# Editing a nanobody against a RelE/ParE toxin

The target is a Burkholderiales protein from the RelE/ParE family, the toxin half of a type II toxin-antitoxin system. The binding site spans a strand near its N-terminus and the neighbouring helices, where hydrophobic side chains sit among charged ones.

Target sequence: MQIRFRPQARQEVLDAADWYRQRMPGLDREFLLAVDAAVKAAAARPLTFPVIEESMRRVLVKRFPYSIVFDVLGQDLIVLAVFHRRRQPISWRLRK

Starting nanobody: EVQLVESGGGLVQAGGSLRLSCVASGITIRNRPMAWYRQPPGNERDWVATITTVIPLYADSVKGRFTVSRDNAKNTLYLQMNSLEPEDTATYYCWDYDKKIWGQGTLVTVSS

Here is the predicted structure of the unmutated complex.
């Protein structure tokens, strides 16, 4: 299964990584690796993650207070959003 | 058996460019988190760049000059190094985060 990020989700990862780098050098790498592990877990067994809206599902980022919203489209896992639990976007379904 | 073999190092003048290669065997590098590190003479091993399924990240000292990439068909990780400086002189190592293995390294010497 191929992993693809929608542009808005990719930007959310970049923004979060930059925020973590400003707090502590190296924390951006830890965050990125945690996001990577989360999307891989979802890609390996997508149906084991809870549905949150329509066909969209959520995986949590370990050690960081972030959630990832994804959908499966054919052979692709589509990452729709990557957000801090206090900053949930209103309209990720428009990113499908 | 998993192996990482670096190549492409050599002697280059300041301002020059080199491309390093890390050929993997025993694993498929597709979607794997991997990194480049370097060890300057007489110093500790320093992080250079990380590539994941999401985005690459770079150490501040190389940002804008170095690019990490991979060719899945050749099972090879690359480090394109531009605008080289004498401070970039080091042995460069490939690292696989999942298997936690190093390559043997390739020496880059940048003369002024």
């Amino acid at each position: 299964m191929q992993i693809r990020f929608r542009p808005q989700a990719r930007q959310e990862v970049l923004d979060a990584a930059d925020w973590y780098r400003q707090r502590m050098p190296g924390l951006d790498r830890e965050f990125l690796l945690a996001v990577d592990a989360a999307v891989k877990a979802a890609a390996a067994r997508p149906l084991t993650f809870p549905v949150i809206e329509e066909s969209m599902r959520r995986v949590l980022v370990k050690r960081f207070p972030y959630s990832i919203v994804f959908d499966v489209l054919g052979q692709d896992l589509i990452v729709l959003a990557v957000f801090h639990r206090r900053r949930q976007p209103i309209s990720w379904r428009l990113r499908k | 058996e998993v192996q990482l073999v670096e190549s492409g190092g050599g002697l280059v003048q300041a301002g020059g460019s080199l491309r390093l290669s890390c050929v993997a065997s025993g694993i498929t590098i597709r979607n794997r988190p991997m990194a480049w590190y370097r060890q300057p003479p007489g110093n500790e091993r320093d992080w250079v760049a990380t590539i994941t399924t999401v985005i690459p990240l770079y150490a501040d000292s190389v940002k804008g000059r170095f690019t990490v990439s991979r060719d899945n068909a050749k099972n090879t990780l690359y480090l394109q190094m531009n605008s080289l400086e004498p401070e970039d002189t080091a042995t460069y190592y490939c690292w696989d985060y999942d298997k936690k293995i190093w390559g043997q390294g390739t020496l880059v010497t940048v003369s002024s």

All structures and effects here came from a prediction model, and real binding may differ. Residues are numbered sequentially along each chain, without an antibody numbering scheme.

Each design was made from the current lead, initially the starting nanobody, and compared with it. Edits were carried forward only when a design took the lead.

## Thr52Ser, Leu57Val and Asp98Val

In CDR2, Thr52 rested against the target's Leu32 and Asp36, and Leu57 against Asp28, Arg29 and Leu32. Asp98 in CDR3 grazed Lys40. Predicted binding was greatly reduced. Ser52 kept its partners, but Val57 missed Asp28, Val98 had no stable contact, and binder Pro33 left target Leu33. Shorter side chains may have loosened the fit.

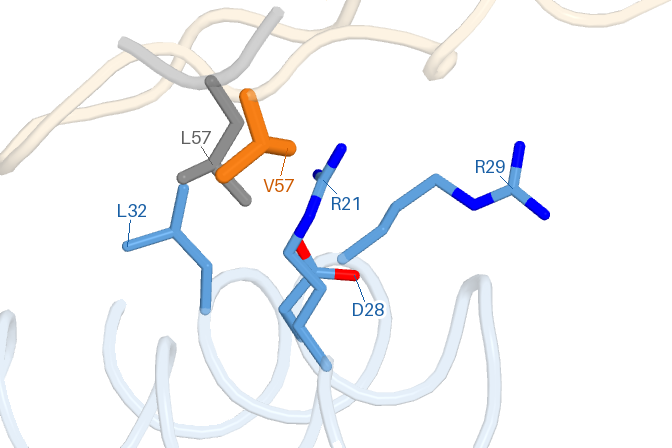
Leu57Val near target Asp28, Arg29 and Leu32, with the old side chain gray, the new one orange and target residues blue. Only one of the repeated predictions is pictured each time, with dashes for its possible hydrogen bonds; the text goes by what most predictions agree on, which may be fewer bonds.

## Arg30Thr, Ile55Trp and Tyr97Val

Arg30 in CDR1 brushed the target's Gln2, Ile55 in CDR2 met Arg10, Leu14 and Leu32, and Tyr97 in CDR3 covered Leu33. The predicted effect was strongly negative. Thr30 made no lasting contact, and Val97 retained Leu33. Trp55 met Phe5, Val13 and Leu32, while binder Thr52 and Val54 lost hydrophobic contacts, suggesting that the large ring displaced its neighbours.

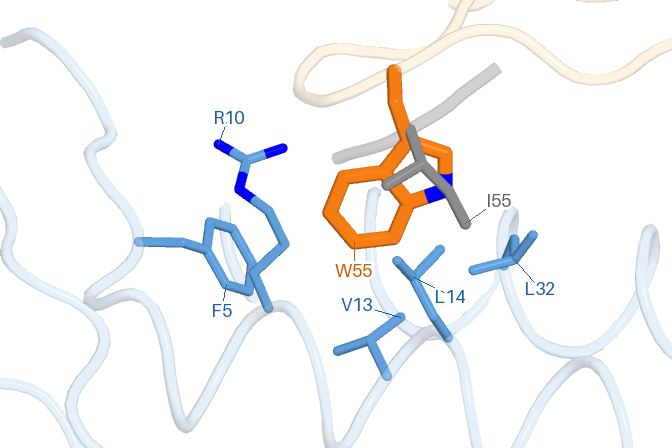
Ile55Trp among target Phe5, Arg10, Val13, Leu14 and Leu32.

## Arg32Leu

Arg32 in CDR1 only skimmed the target's Lys40. Replacing it was predicted to be deleterious. Leucine lay more closely against Lys40, so the contacts did not explain the decline.

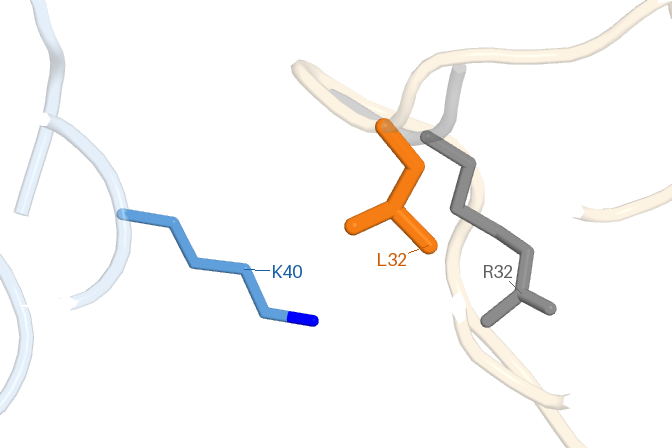
Arg32Leu beside target Lys40.

## Asn31Lys and Val54Glu

Asn31 in CDR1 had a backbone hydrogen bond with the target's Lys40. Val54 in CDR2 had one with Arg10 and touched Phe5, Val13 and Leu32. Predicted binding improved, and this design became the current lead.

Both backbone bonds survived. Glu54 added a salt bridge with target Arg10 and a hydrogen bond to Phe5's backbone, while Lys31 bonded to Met1's backbone. Binder Ile55 shifted onto target Phe5 and Val13, and Thr53 reached Ile3. Glutamate plausibly suited this spot because it could satisfy both a positive charge and a backbone amide, though neither edit was tried alone.

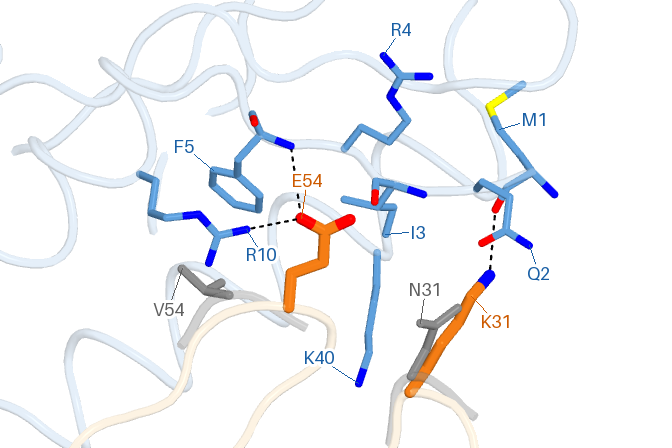
Val54Glu and Asn31Lys with target Met1, Phe5, Arg10 and Lys40.

## Arg32Asn

Arg32 still made only glancing contact with the target's Lys40. With asparagine, predicted binding fell sharply. Asn32 had no steady partner, and binder Lys31 and Thr53 lost target Met1 and Ile3, respectively. Since leucine also fared poorly, arginine may have helped shape the loop.

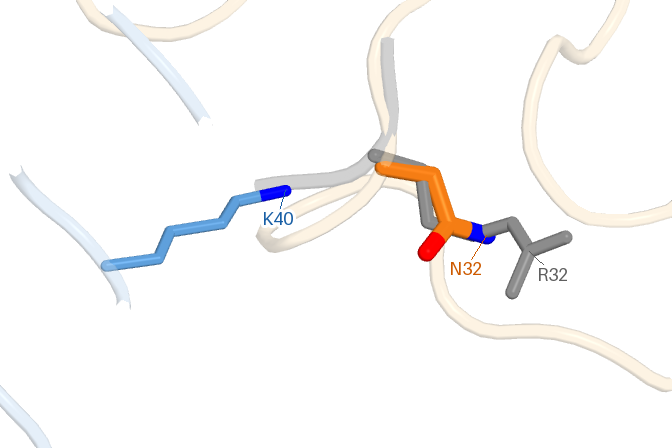
Arg32Asn beside target Lys40.

## Thr50Glu, Glu54Asp and Leu57Met

In CDR2, Thr50 lightly touched the target's Arg29 and Leu32, Glu54 held Phe5 and Arg10, and Leu57 lay along Asp28, Arg29 and Leu32. The combination was predicted to be highly deleterious. The model could not place the nanobody reliably. Aspartate's shorter reach or a charge beside Leu32 might have contributed.

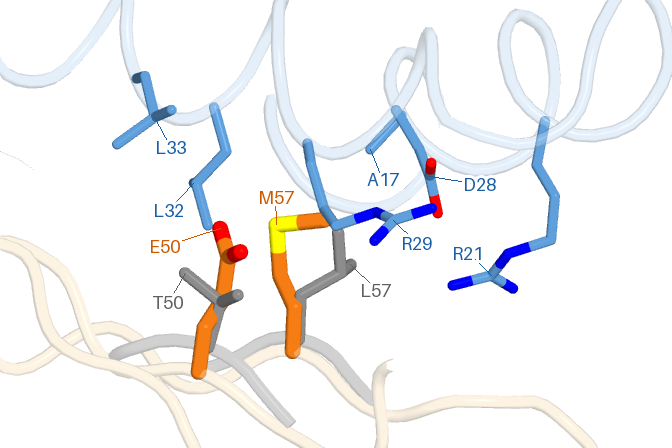
Leu57Met and Thr50Glu, laid onto the earlier design's pose, near target Asp28, Arg29 and Leu32.

## Glu54Ile, Ile55Trp and Tyr97Ile

Glu54 bonded with the target's Phe5 and Arg10, Ile55 nestled against Phe5, Val13 and Leu32, and Tyr97 touched Leu33. Predicted binding was much reduced. Ile54 touched Phe5 and Asp36, Trp55 met Arg10, Val13 and Leu32, and Ile97 kept Leu33. Losing glutamate's polar bonds probably hurt, perhaps alongside crowding by tryptophan.

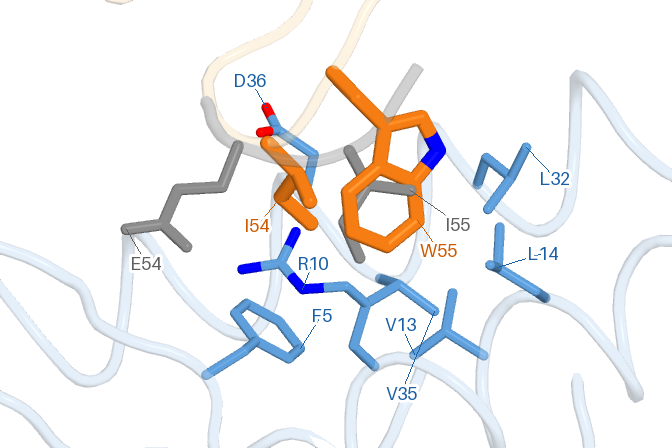
Ile55Trp and Glu54Ile near target Phe5, Arg10, Val13, Leu32 and Asp36.

## Glu54Tyr and Tyr97Phe

Glu54 supplied the salt bridge to the target's Arg10, while Tyr97 leaned on Leu33. Here the predicted effect was strongly negative, and no dependable binding arrangement emerged. Swapping a charge for a bulky ring seemed a likelier cause than removing Tyr97's hydroxyl.

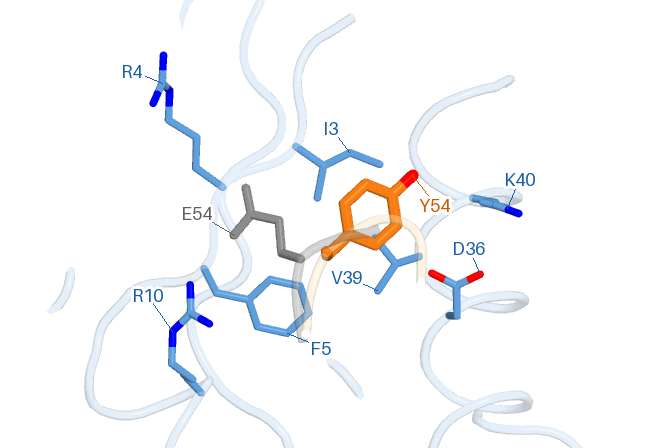
Glu54Tyr near target Arg4, Phe5, Arg10 and Asp36.

## Ile55Arg

Ile55 occupied the hydrophobic patch formed by the target's Phe5, Val13 and Leu32. This single edit greatly reduced predicted binding and left the nanobody's placement uncertain. A long, positive side chain probably suited neither the oily surface nor nearby target Arg10.

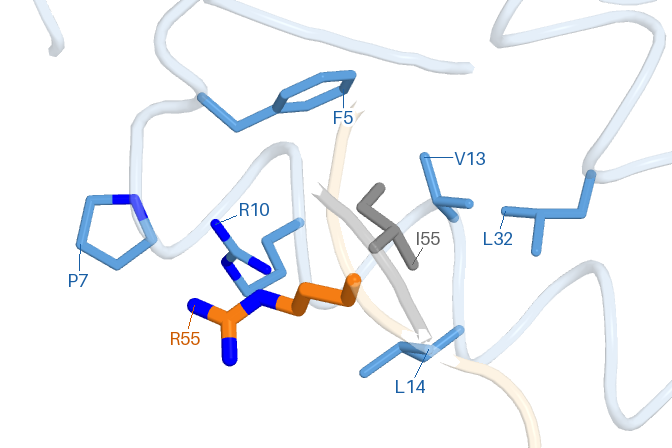
Ile55Arg, laid onto the earlier design's pose, near target Phe5, Arg10, Val13 and Leu32.

## Pro33Gln and Thr53Asn

Pro33 in CDR1 sat against the target's Leu33. Thr53 in CDR2 touched Ile3 and hydrogen-bonded to Asp36 through both backbone and side chain. The pair was predicted to be deleterious. Gln33 bonded to Asp36 and Leu33's backbone, and Asn53 to Ile3's backbone, keeping only its backbone bond with Asp36. Binder Glu54 lost its salt bridge, which may have outweighed the new bonds.

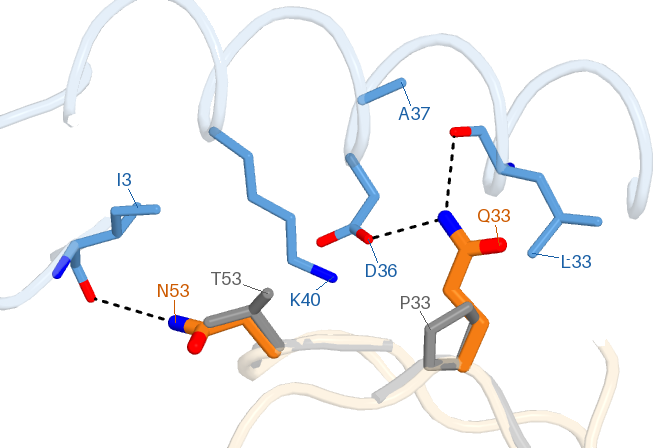
Pro33Gln and Thr53Asn with target Ile3, Leu33 and Asp36.

## Arg30Lys, Thr52Gln and Tyr58His

Arg30 had no regular partner, Thr52 lay against the target's Leu32 and Asp36, and Tyr58 in CDR2 had a backbone hydrogen bond with Arg21. Predicted binding dropped steeply, and the model settled on no reliable complex. Glutamine may have been too long for position 52, but the cause remained unclear.

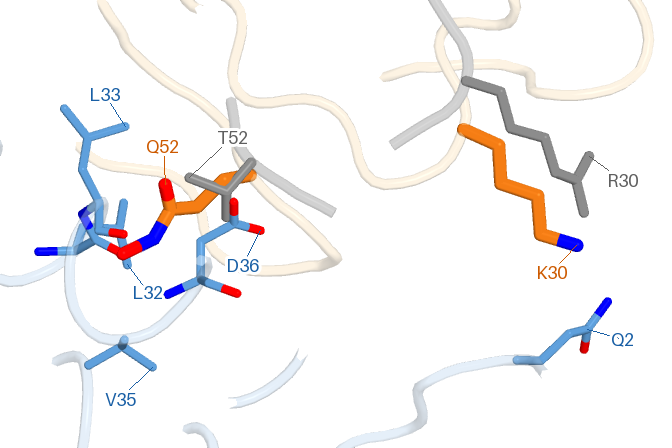
Thr52Gln and Arg30Lys with target Gln2, Leu32 and Asp36.

## Arg30Ser and Pro33Arg

Arg30 was not steadily engaged, whereas Pro33 touched the target's Leu33. The predicted effect was negative. Ser30 stayed free, and Arg33 met Leu33 and Asp36 without forming a salt bridge. Proline's rigidity may have mattered more than the added reach.

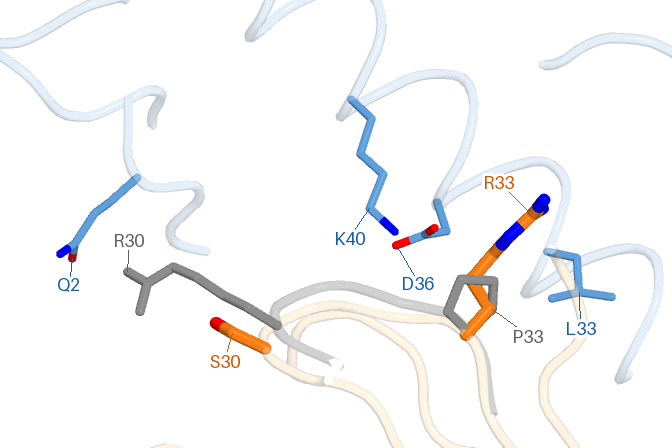
Pro33Arg and Arg30Ser with target Gln2, Leu33 and Asp36.

## Thr50Ser and Ile55Phe

Thr50 grazed the target's Arg29 and Leu32, and Ile55 contacted Phe5, Val13 and Leu32. Together, the edits reduced predicted binding. Ser50 brushed only Arg29, while Phe55 added Arg10 and Leu14. However, binder Thr53 lost target Ile3, and Glu54 lost its bond to Phe5's backbone. Again, a ring at position 55 seemed to disturb its neighbours.

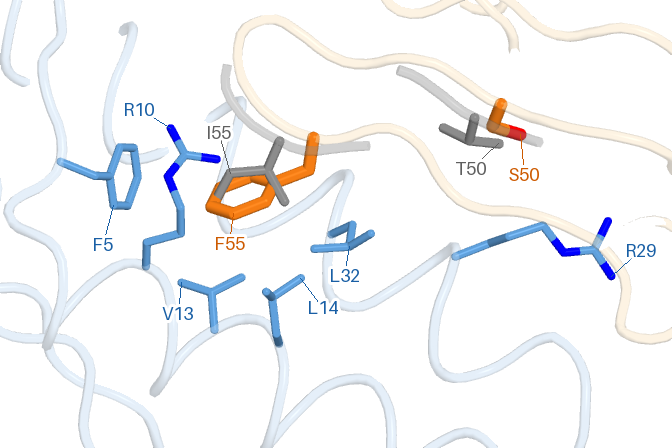
Ile55Phe and Thr50Ser near target Phe5, Arg10, Leu14, Arg29 and Leu32.

## Lys31Met

Lys31 hydrogen-bonded to the target's Met1 backbone and, through its own backbone, to Lys40. Methionine was predicted to be beneficial, giving a new current lead. It gave up Met1, kept the Lys40 bond and settled against Ile3 and Lys40. An uncharged chain probably sat more comfortably between a hydrophobic residue and a positive one.

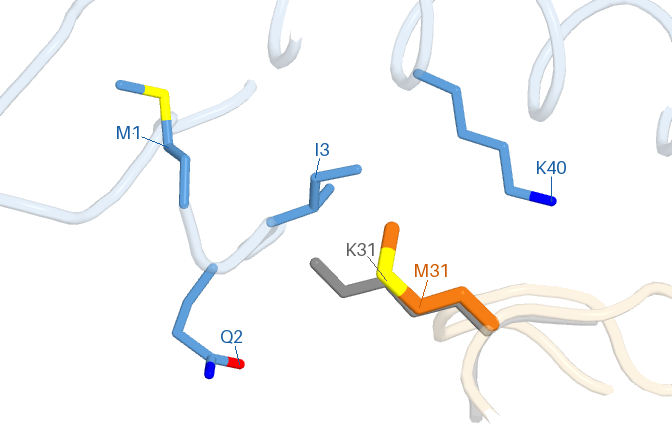
Lys31Met with target Met1, Ile3 and Lys40.

## Pro33Gly, Thr53Leu and Tyr97Gln

Pro33 and Tyr97 both touched the target's Leu33, while Thr53 engaged Ile3 and Asp36. Predicted binding was reduced. Gln97 kept Leu33, but Gly33 merely skimmed Lys40. Leu53 spread across Ile3, Phe5, Val35, Asp36 and Val39 without threonine's hydrogen bonds, and binder Glu54 lost its bond to target Phe5. Glycine's flexibility or leucine's bulk may have unsettled the loops.

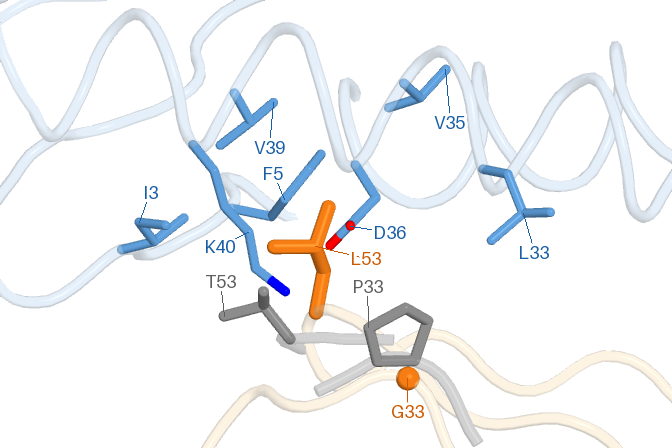
Thr53Leu and Pro33Gly near target Ile3, Phe5, Leu33, Asp36 and Val39.

## Thr53Ile

Thr53 touched the target's Ile3 and hydrogen-bonded with Asp36. Predicted binding was essentially unchanged, so the current lead stayed. Ile53 lost those bonds but rested against Ile3 and Lys40, and binder Ile55 gained target Leu14. Hydrophobic contact from a similarly branched side chain apparently offset the losses.

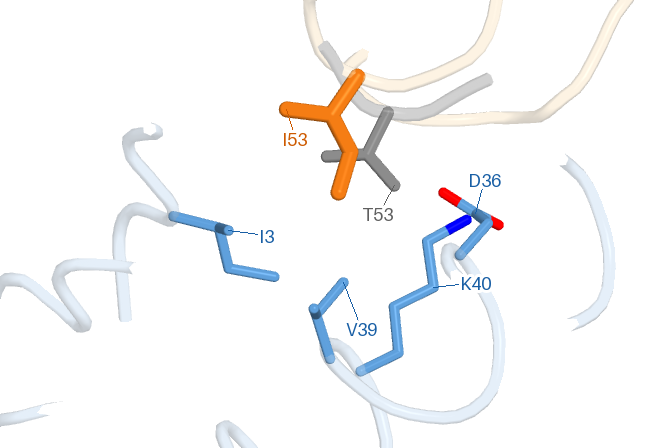
Thr53Ile with target Ile3, Asp36 and Lys40.

## Arg30Gly, Met31Asn and Pro56Ile

Arg30 brushed the target's Gln2, Met31 lay against Ile3 and Lys40, and Pro56 in CDR2 grazed Leu14. The predicted effect was positive, and this design took the lead.

Gly30 made no stable contact, the restored Asn31 kept only the backbone bond with Lys40, and Ile56 still just grazed Leu14. Binder Leu57 gained target Ala17. These contacts explained little, but adding a glycine and removing a proline may have let the loops settle better.

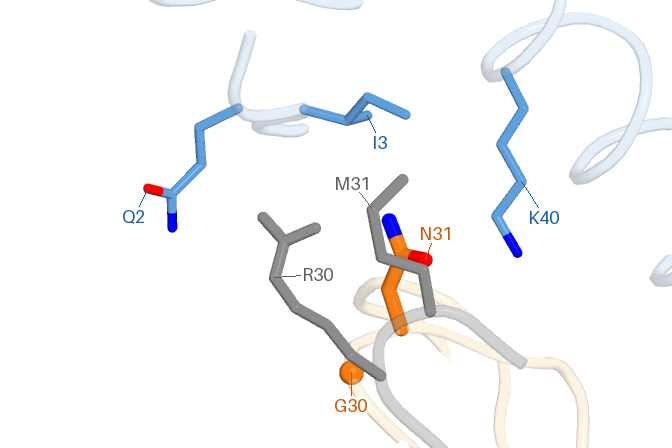
Met31Asn and Arg30Gly with target Gln2, Ile3 and Lys40.

## Thr50Leu and Thr53Lys

Thr50 sat at the fringe of the target's Arg29 and Leu32, and Thr53 held Ile3 and Asp36. These edits were predicted to be strongly deleterious. Leu50 pressed against Arg29, Leu32 and Leu33, while binder Leu57 lost Arg29. Lys53 only skimmed Gln2, Ile3 and Asp36. Unlike isoleucine, it seemed to offer nothing in exchange for threonine's bonds.

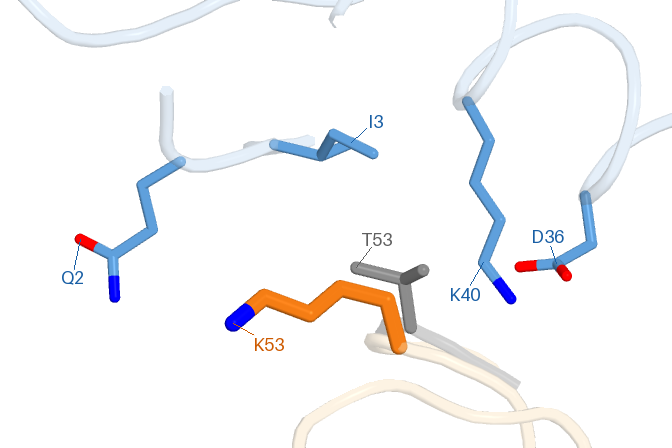
Thr53Lys near target Gln2, Ile3, Asp36 and Lys40.

## The best design

The best design came from the Arg30Gly, Met31Asn and Pro56Ile step. It differed from the start by Arg30Gly, Val54Glu and Pro56Ile, since position 31 had returned to asparagine. Its predicted binding was greatly improved over the start, with a confidently modelled interface.

Final nanobody: EVQLVESGGGLVQAGGSLRLSCVASGITIGNRPMAWYRQPPGNERDWVATITTEIILYADSVKGRFTVSRDNAKNTLYLQMNSLEPEDTATYYCWDYDKKIWGQGTLVTVSS

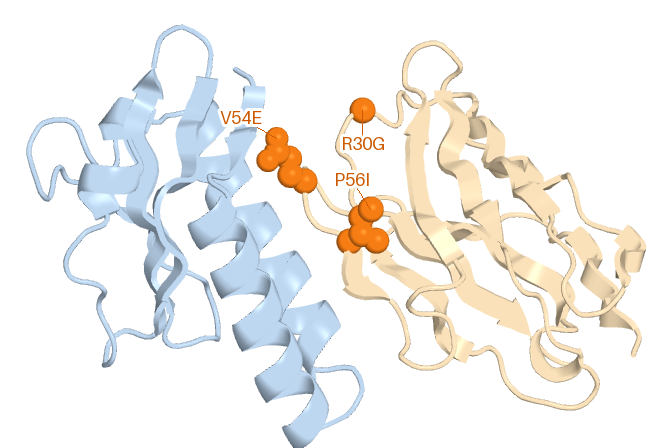
The final complex, with the target pale blue, the binder pale orange and side chains that differ from the start as orange spheres.

## What this target wants from a binder

The predictions favored an interface centred on CDR2. At binder position 54 they favored glutamate, pairing with target Arg10 and the Phe5 backbone. At 55 they favored isoleucine on the Phe5, Val13 and Leu32 patch, and at 57 leucine along Ala17, Asp28, Arg29 and Leu32. Compact threonines suited 50, 52 and 53, with Thr53 bonding to target Asp36, although isoleucine did about as well there.

Around this core, binder Pro33 and Tyr97 covered target Leu33. In the framework, Trp47 met target Arg29 and Asp60 formed a salt bridge with Arg21. Position 31 kept its backbone bond to target Lys40 with every side chain tried, and methionine was favored over lysine.

The predictions argued most directly against arginine at binder position 55 and against replacing Arg32, despite its slight contact. Designs with rings at 55, or without Glu54 or Pro33, also fell behind leads that had the favored residues, though those edits always came with others. Extra contacts tended not to pay when they cost neighbouring residues their bonds.